# Nanobody recognition of a clostridial alpha-ribazole phosphatase

The target is alpha-ribazole phosphatase from Clostridia: MRLIMIRHGETDWNKKQLFQGHSDIPLNALGREQAVRAAEHLAGEVLDAIYCSDLSRARETASILAQGRSLTPIPDSRLREINFGAWEGMDFTKIYDQYPKEFEAWYKDTGKRAVPGGESLEQVNGRVLSFIREIHAKYQEGTVAAVTHGGVIKGLLMISFGTSALWKQEISPGSLTYFLVEKGDLLPLQVNVLGE

The starting nanobody, numbered sequentially along its chain, is: QVQLQESGGGLVQAGGSLRLSCAASGNTDLFNGPGWYRQAPGKEREFVAAIIALGGPSYADSVKGRFTISRDNAKNTVYLQMNSLKPEDTAVYYCASGLRDYWGQGTQVTVSS

In silico complex, binder last:
């Protein structure tokens, strides 16, 4: 199965550098333009399904991708962004000022350490891999698009590339990341593709 | 175990621009969450900008809209583009990695009125 993961378009919280997580922030105007460019890039792809995170920024991006297709985006909460818990709505400087020890510990072990009141990337990967196994059983040799979040995509890339992917790989708003799913293996094919 | 080398500092007139570079060598797997800090004479070292995992780029309020942090992974290098410079931006600028675990030697930026 080919899996195309799309990061939702920009929100005002992205622009303000605020941690979003499960907070339900809508796309901004640039975010909608980014979703249109992603849709244009995918226009030549034959999709068997479109899934999305149930957060509004992902649902709206998926609706734009589905225009002109005989497909209705299927929301799935397993595609949600990492739950940033107590840090949602805060920028780095406020988090570090209020939670210095917790942030340093999380920073040094982001894969395994949960955000206070939130999730670790291993927990995110657990629910996202459960989703991938289910859709692979359903679509076996098909092509599936899934609209999701930067943390989800980076968490999957960490499996193939190690923790350095969290720092070295950019996942831009509206970008496409292509995976091959085969016998429980997840192989990145192309990362952070932007529509022209 | 990672060595950080800053470059690109110098003297510039107010309103001007500079681009700082921080090249990592040695164990570049330790070049995580790179950031920029600065220290003016007689002041404490203060945060300027960083690339935060899962949170994206972050900036101090005093530099938002004027400074941009970026990364070139092929070169193991982080940049700080500084535009619309003010005399208050005069400081030694330090590159850091692992939040504050690894430091460069610093590069002087002087903004004249």
């Amino acid at each position: 199965m080919r899996l195309i993961m799309i990061r939702h378009g920009e929100t005002d919280w992205n622009k303000k550098q605020l941690f979003q997580g499960h907070s339900d922030i809508p796309l901004n105007a640039l975010g909608r333009e980014q979703a249109v460019r992603a849709a244009e890039h995918l226009a030549g792809e034959v999709l068997d399904a479109i899934y999305c995170s149930d957060l509004s920024r992902a649902r709206e991006t998926a609706s734009i991708l589905a225009q002109g297709r005989s497909l209705t985006p299927i929301p799935d909460s397993r595609l949600r962004e990492i739950n940033f818990g107590a840090w949602e709505g805060m920028d780095f400087t406020k988090i570090y000022d209020q939670y210095p020890k917790e942030f340093e510990a999380w920073y040094k072990d982001t894969g395994k350490r949960a955000v206070p009141g939130g999730e670790s990337l291993e927990q995110v990967n657990g629910r996202v891999l459960s989703f991938i196994r289910e859709i692979h059983a359903k679509y076996q040799e098909g092509t599936v698009a899934a609209v999701t979040h930067g943390g989800v995509i980076k968490g999957l890339l960490m499996i193939s590339f190690g923790t350095s992917a969290l720092w070295k790989q950019e996942i831009s708003p509206g970008s496409l990341t292509y995976f091959l799913v085969e016998k429980g293996d997840l192989l990145p094919l192309q990362v952070n593709v932007l529509g022209e | 175990q990672v060595q950080l080398q800053e470059s690109g500092g110098g003297l510039v007139q107010a309103g001007g621009s500079l681009r700082l570079s921080c090249a990592a060598s040695g164990n570049t797997d330790l070049f995580n969450g790179p950031g920029w800090y600065r220290q003016a004479p007689g002041k404490e070292r203060e945060f300027v900008a960083a690339i935060i995992a899962l949170g994206g780029p972050s900036y101090a309020d005093s530099v938002k809209g004027r400074f941009t942090i970026s990364r070139d992974n092929a070169k193991n290098t982080v940049y700080l583009q500084m535009n619309s410079l003010k005399p208050e931006d005069t400081a030694v600028y330090y590159c850091a990695s692992g939040l504050r675990d690894y430091w460069g030697q610093g590069t002087q930026v002087t903004v004249s009125s």

All structures here are models, and every statement about binding is a prediction drawn from them, not a measurement.

## CDR2 and CDR3 against the target's aromatic residues

The first variant combines G55A and S58R in CDR2 with G98D in CDR3, and computed binding goes down relative to the starting design, which serves as the reference. A55 settles against target F19, and R58 adds target Q17 to the serine's contact with target F92, while binder Y59 loses its packing against Q17. D98 only grazes target Y107 and K108. Arginine may displace a useful neighbour, or aspartate may carry a poorly compensated charge.

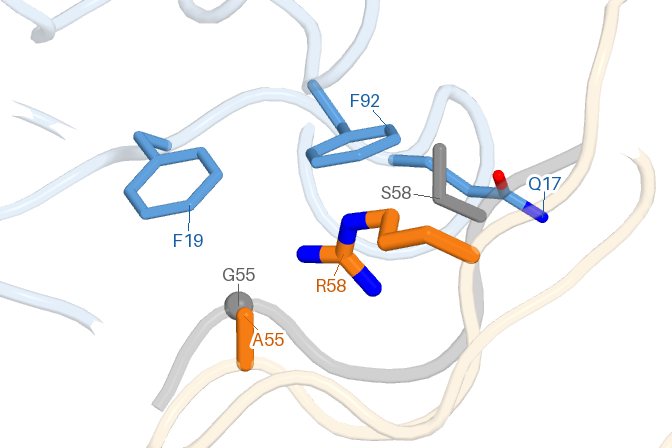
S58R and G55A near target Q17, F19 and F92, with old side chains in gray, new ones in orange and target residues in blue. In every panel, a dashed line is a polar contact in that particular model; the description keeps to bonds found in a majority of the models.

L99F with R100L, both in CDR3, is predicted to weaken binding. L99 lies against target F92, F103, E104 and Y107; phenylalanine keeps these partners and adds Y96 and K108. However, leucine at 100 gives up the arginine's hydrogen bond and packing with target Y96. The wider contact at 99 apparently fails to make up for that loss.

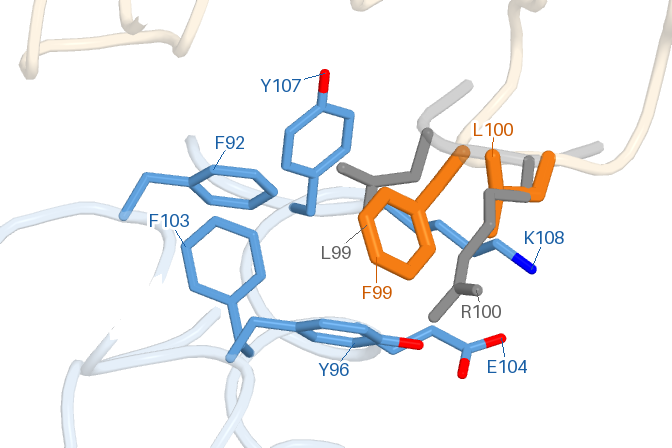
L99F and R100L beside target F92, Y96, F103, E104, Y107 and K108.

With L54Y and L99K, computed binding falls sharply, and the model cannot place the nanobody reliably. In the reference, L54 of CDR2 nestles among target F84, W106, L121 and K154. Tyrosine may be too large for that pocket, while lysine brings a charge into the largely aromatic surroundings of position 99. Either could be responsible.

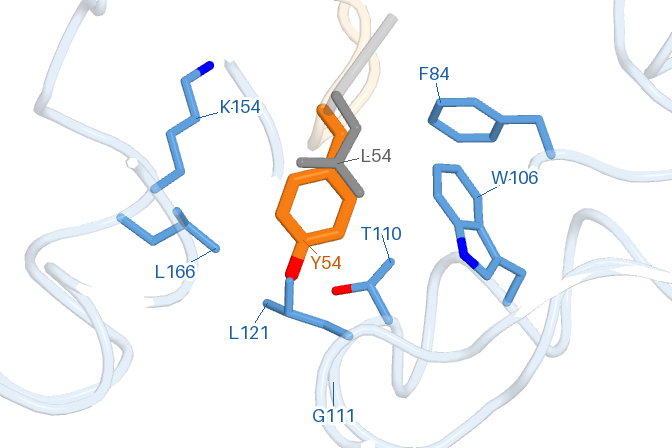
L54Y among target F84, W106, L121, K154 and L166.

Pairing L54P with L99F is also predicted to weaken binding greatly, leaving no dependable arrangement of the complex. Because F99 still allowed docking alongside R100L, suspicion falls on the proline, which would shorten the reach into the pocket and constrain the CDR2 backbone.

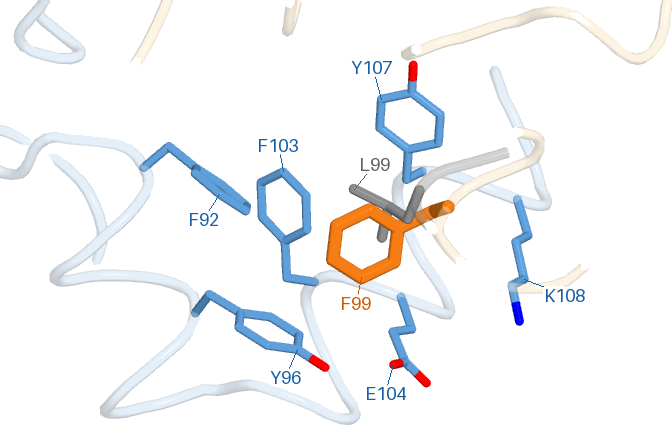
L99F near target F92, Y96, F103 and Y107.

G33S, I52F and L99M together send computed binding far down, again without a trustworthy pose. In the reference, the backbone of G33 in CDR1 hydrogen-bonds to target Y107, and I52 in CDR2 fits against target F92 and F103. Added bulk at either site could disturb the fit, though the methionine's part cannot be separated out.

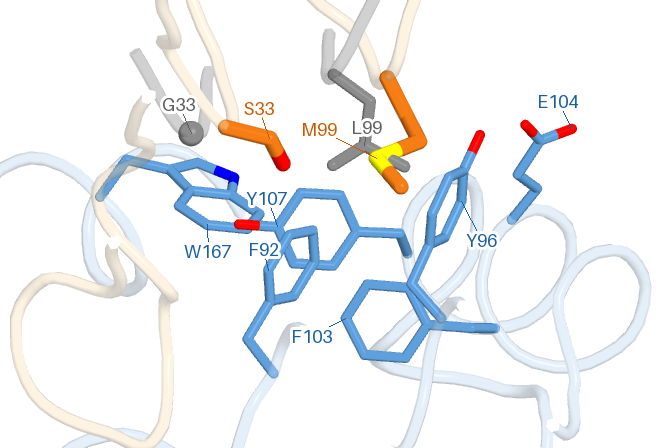
L99M and G33S near target F92, F103, Y107 and W167.

For I52Y with R100V, the prediction is much weaker binding and an unresolved placement. Valine cannot reproduce the arginine's hydrogen bond to target Y96, but losing that bond did not prevent docking in the R100L variant. As both aromatic replacements of I52 accompany a lost pose, space beside target F92 and F103 is probably limited.

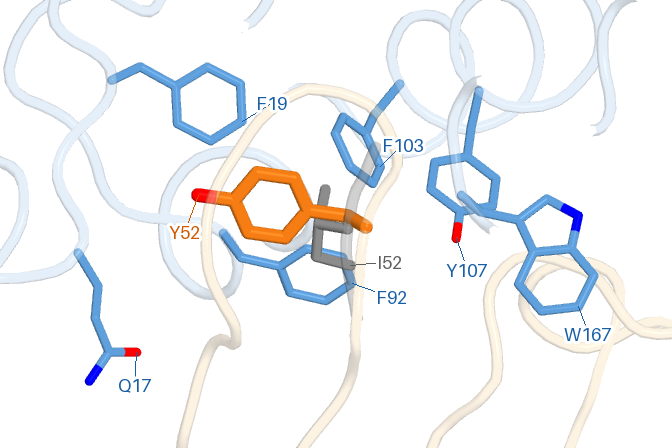
I52Y beside target F92, F103 and Y107.

## CDR2 along the target's Q17–F19 loop

T28K in CDR1, with G55Y and P57V in CDR2, leaves computed binding essentially unchanged. Where glycine only brushed target F19, Y55 lies along Q17, L18 and F19 and hydrogen-bonds to the backbone of the first two. Meanwhile binder L54 loses target F84 and K154, so the gain may be cancelled next door. K28 has no lasting partner, and V57, like the proline, hardly reaches target Q17.

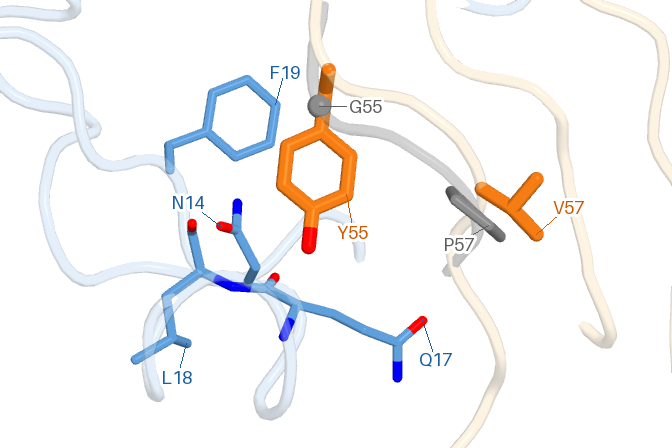
G55Y and P57V along target Q17, L18 and F19.

Computed binding also holds level with I51L, P57L and Y59N, all in CDR2. N59 keeps the tyrosine's backbone hydrogen bond and packing with target Q17 and adds another hydrogen bond to it, while positions 51 and 57 remain marginal. An aromatic ring thus seems dispensable at 59. The starting design is still the reference.

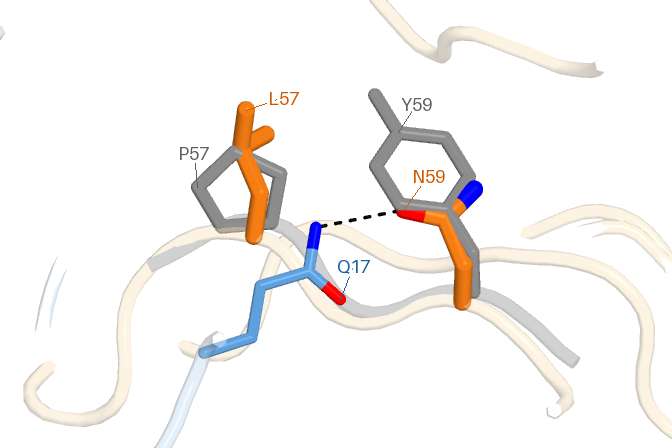
Y59N and P57L beside target Q17.

The combination of G55Q, P57T and Y59M is predicted to strengthen binding. Q55 rests against target F19 and hydrogen-bonds to the backbone of target Q17. The T57 backbone also bonds to Q17, and M59 preserves the tyrosine's contacts there, although binder L54 loses target F84. Glutamine's flexible stem and amide tip plausibly suit a loop that offers both an aromatic ring and free backbone groups. All three substitutions pass into the new reference.

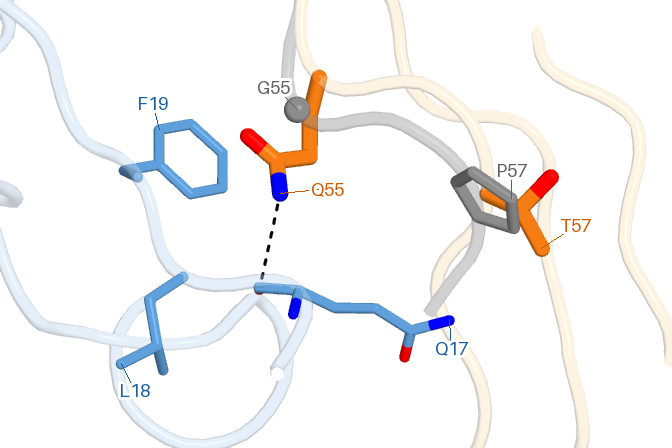
G55Q and P57T against target Q17, L18 and F19.

## The loops around target F92, Y107 and W167

Computed binding goes down with G33P, I51V and R100A. Proline, which has no backbone NH, touches target Y107 but lacks the glycine's hydrogen bond to it. The shorter V51 draws back from target W167, A100 leaves target Y96, and binder L99 loses target F92. Several modest losses probably add up.

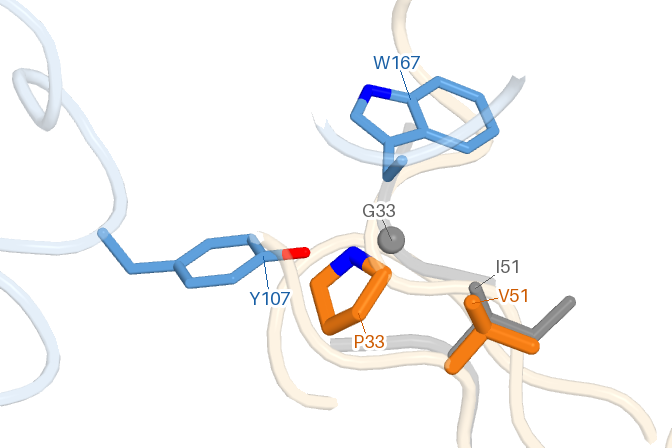
G33P and I51V near target Y107 and W167.

G33Y, Q55F and S58L are predicted to weaken binding severely. Nonpolar contact spreads: Y33 meets target Y107 and W167, F55 reaches target F84 and W106 as well as F19, and L58 touches target Q17 as well as F92. Yet the hydrogen bonds from positions 33 and 55 disappear, and binder F47 and M59 lose packing against target T93 and Q17, respectively. The larger side chains may force the loops into a poorer fit.

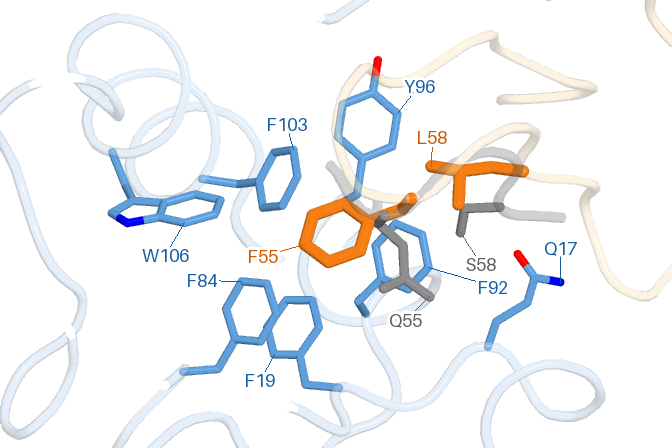
Q55F and S58L among target Q17, F19, F84, F92 and W106.

A steep drop in computed binding follows F31H, S58D and R100Y, and no credible pose emerges. In the reference, F31 skims target W167, S58 touches target F92 and R100 lies against target Y96. Aspartate would put a charge against the F92 ring and near acidic target D91, a plausible liability, but without a reliable structure the cause stays open.

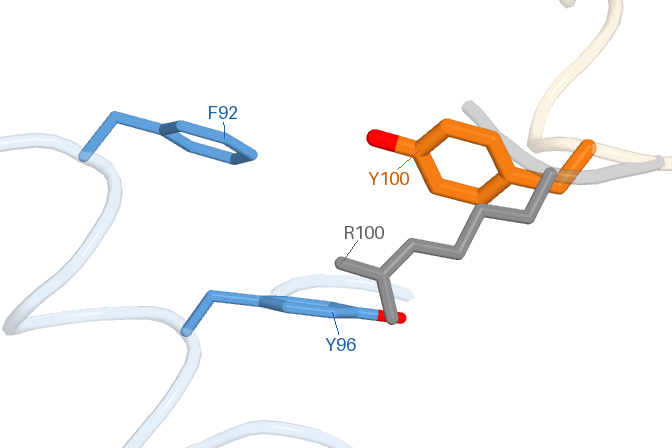
R100Y near target F92 and Y96, with the variant laid onto the earlier design's pose.

With N32D in CDR1 and G98V in CDR3, computed binding goes up. N32 simply leaned on target W167, whereas D32 hydrogen-bonds to both W167 and Y107. V98 fills space that glycine left empty against target F92, F103 and Y107, a natural setting for a compact hydrophobic group. Binder A53 also engages Y107, and binder D29 forms a salt bridge with target K168, although L99 lets go of F92 and the bridge from binder D101 to target K108 is lost. Both substitutions join the reference, and neither can be credited alone.

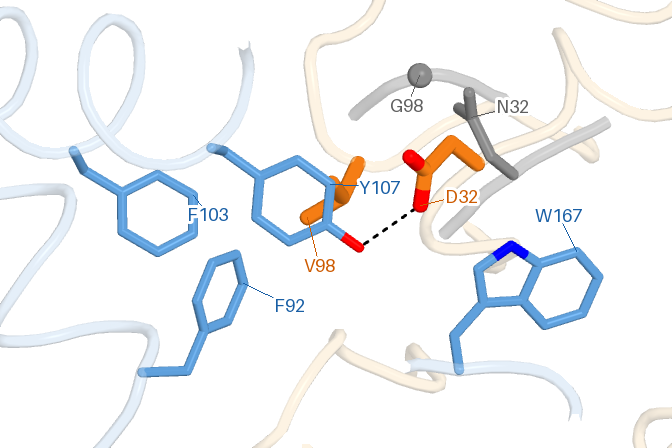
N32D and G98V against target F92, F103, Y107 and W167.

## The CDR2 tip, CDR1 and CDR3

G56N, T57N and L99E lower computed binding. Of the leucine's partners, target F103, E104, Y107 and K108, glutamate retains only Y107, perhaps because its charge suits neither the rings nor acidic E104. N57 makes a backbone hydrogen bond to target Q17 and N56 does little, while CDR1 loses its salt bridge to target K168 and the bonds from D32 and G33 to Y107.

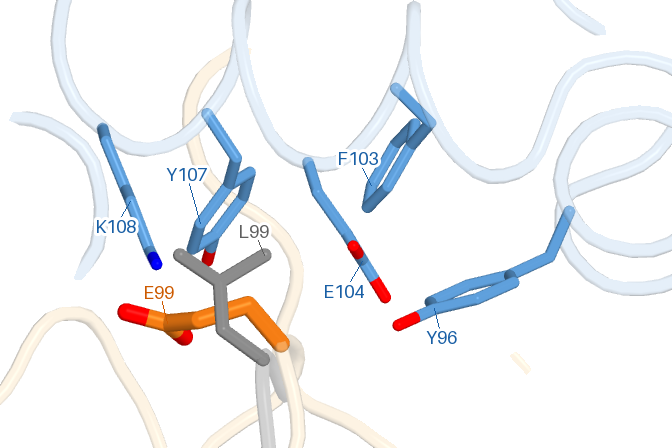
L99E beside target F103, E104, Y107 and K108.

The variant carrying D29G, L54I and T57D is predicted to bind more strongly. I54 keeps the leucine's contact with target L121 and its backbone pairing with target L166, trades packing on W106 for L166, and adds a backbone hydrogen bond to target K154. The branched isomer may seat the loop tip better. G29 gives up the salt bridge to target K168, and D57 stays peripheral. CDR1 also rearranges: F31 meets target W167, and a D32 backbone bond to target Y107 replaces the earlier bonds from D32 and G33. This variant becomes the reference.

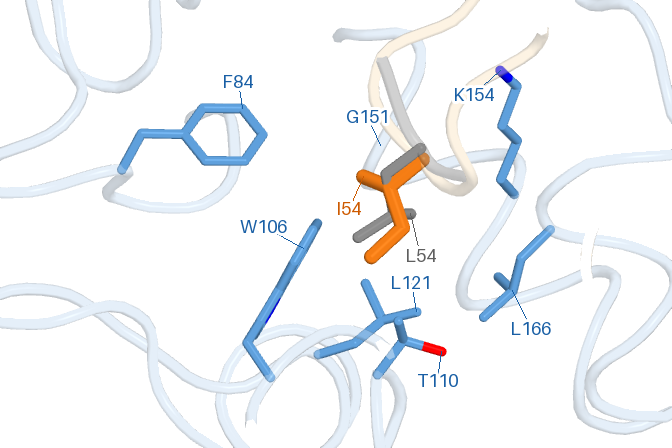
L54I among target W106, L121, K154 and L166.

D32P with P34L in CDR1 brings a large fall in computed binding. P32 keeps the aspartate's contacts with target Y107, but L34 abandons target W167, against which the original proline rested. Binder I54 loses its backbone pairing with target L166, and framework R71 its bond to the backbone of target K168. Moving the proline probably reshapes CDR1 and unsettles its neighbours.

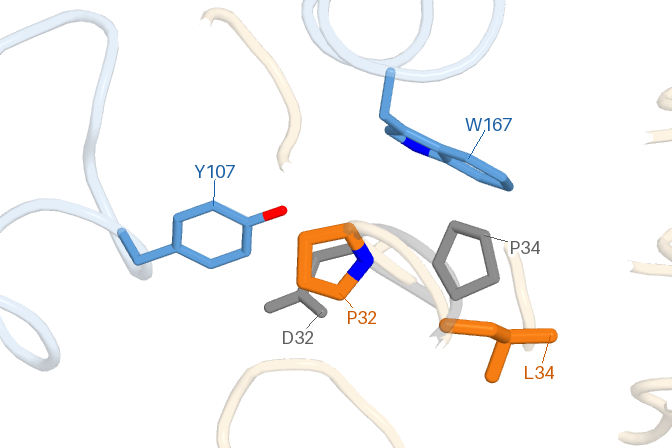
D32P and P34L near target Y107 and W167.

D32Y, V98M and L99D are likewise predicted to weaken binding markedly. Y32 loses the hold on target Y107, M98 no longer meets target F103, and D99 retains only target K108 of the leucine's four partners. Binder A53 also parts from Y107. New contacts from G33 and I52 seem insufficient to repay this thinning of the aromatic interface.

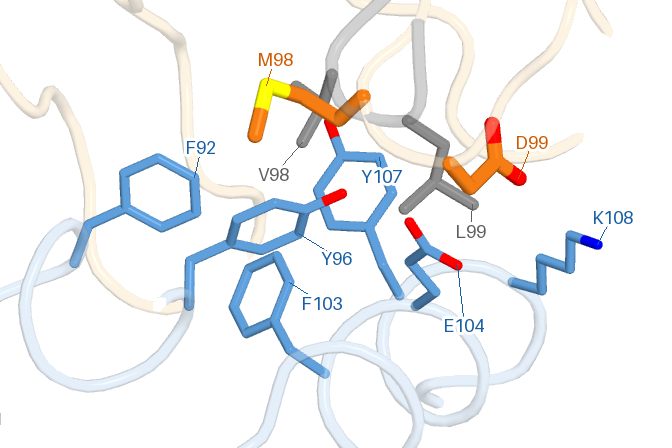
L99D and V98M near target F92, F103, Y107 and K108.

## What the target asks of a binder

The best design is the reference established by D29G, L54I and T57D. It differs from the start by D29G, N32D, L54I, G55Q, P57D, Y59M and G98V, and is predicted to bind far more strongly, with a confidently modelled interface.

Its sequence is: QVQLQESGGGLVQAGGSLRLSCAASGNTGLFDGPGWYRQAPGKEREFVAAIIAIQGDSMADSVKGRFTISRDNAKNTVYLQMNSLKPEDTAVYYCASVLRDYWGQGTQVTVSS

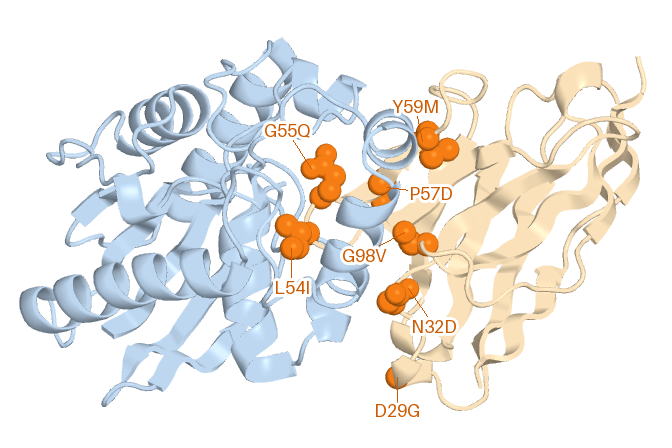
The final complex, with the target in pale blue, the binder in pale orange and side chains that differ from the start as orange spheres.

The predictions favor compact aliphatic side chains against the target's hydrophobic surfaces: I52, V98 and L99 at the cluster of target F92, F103 and Y107, and I54 beside target L121 and L166. Binder F31, P34 and I51 cover target W167, while D32 and A53 offer backbone hydrogen bonds to target Y107.

At the edges, they favor side chains that can both pack and hydrogen-bond, such as Q55 at the target's Q17–F19 loop and R100 at target Y96. Positions 57 and 59 tolerate varied residues. The framework contributes too, with F47 against target F92 and T93, and R71 and N73 bonding to the target backbone around K168.

Since substitutions always come in groups, the cautions are inferences. The predictions argue against aromatic residues at 52, tyrosine or proline at 54, charges at 99, replacing G33, S58 or R100, and moving the CDR1 proline. Extra contacts appear to help only when neighbouring residues keep their fit.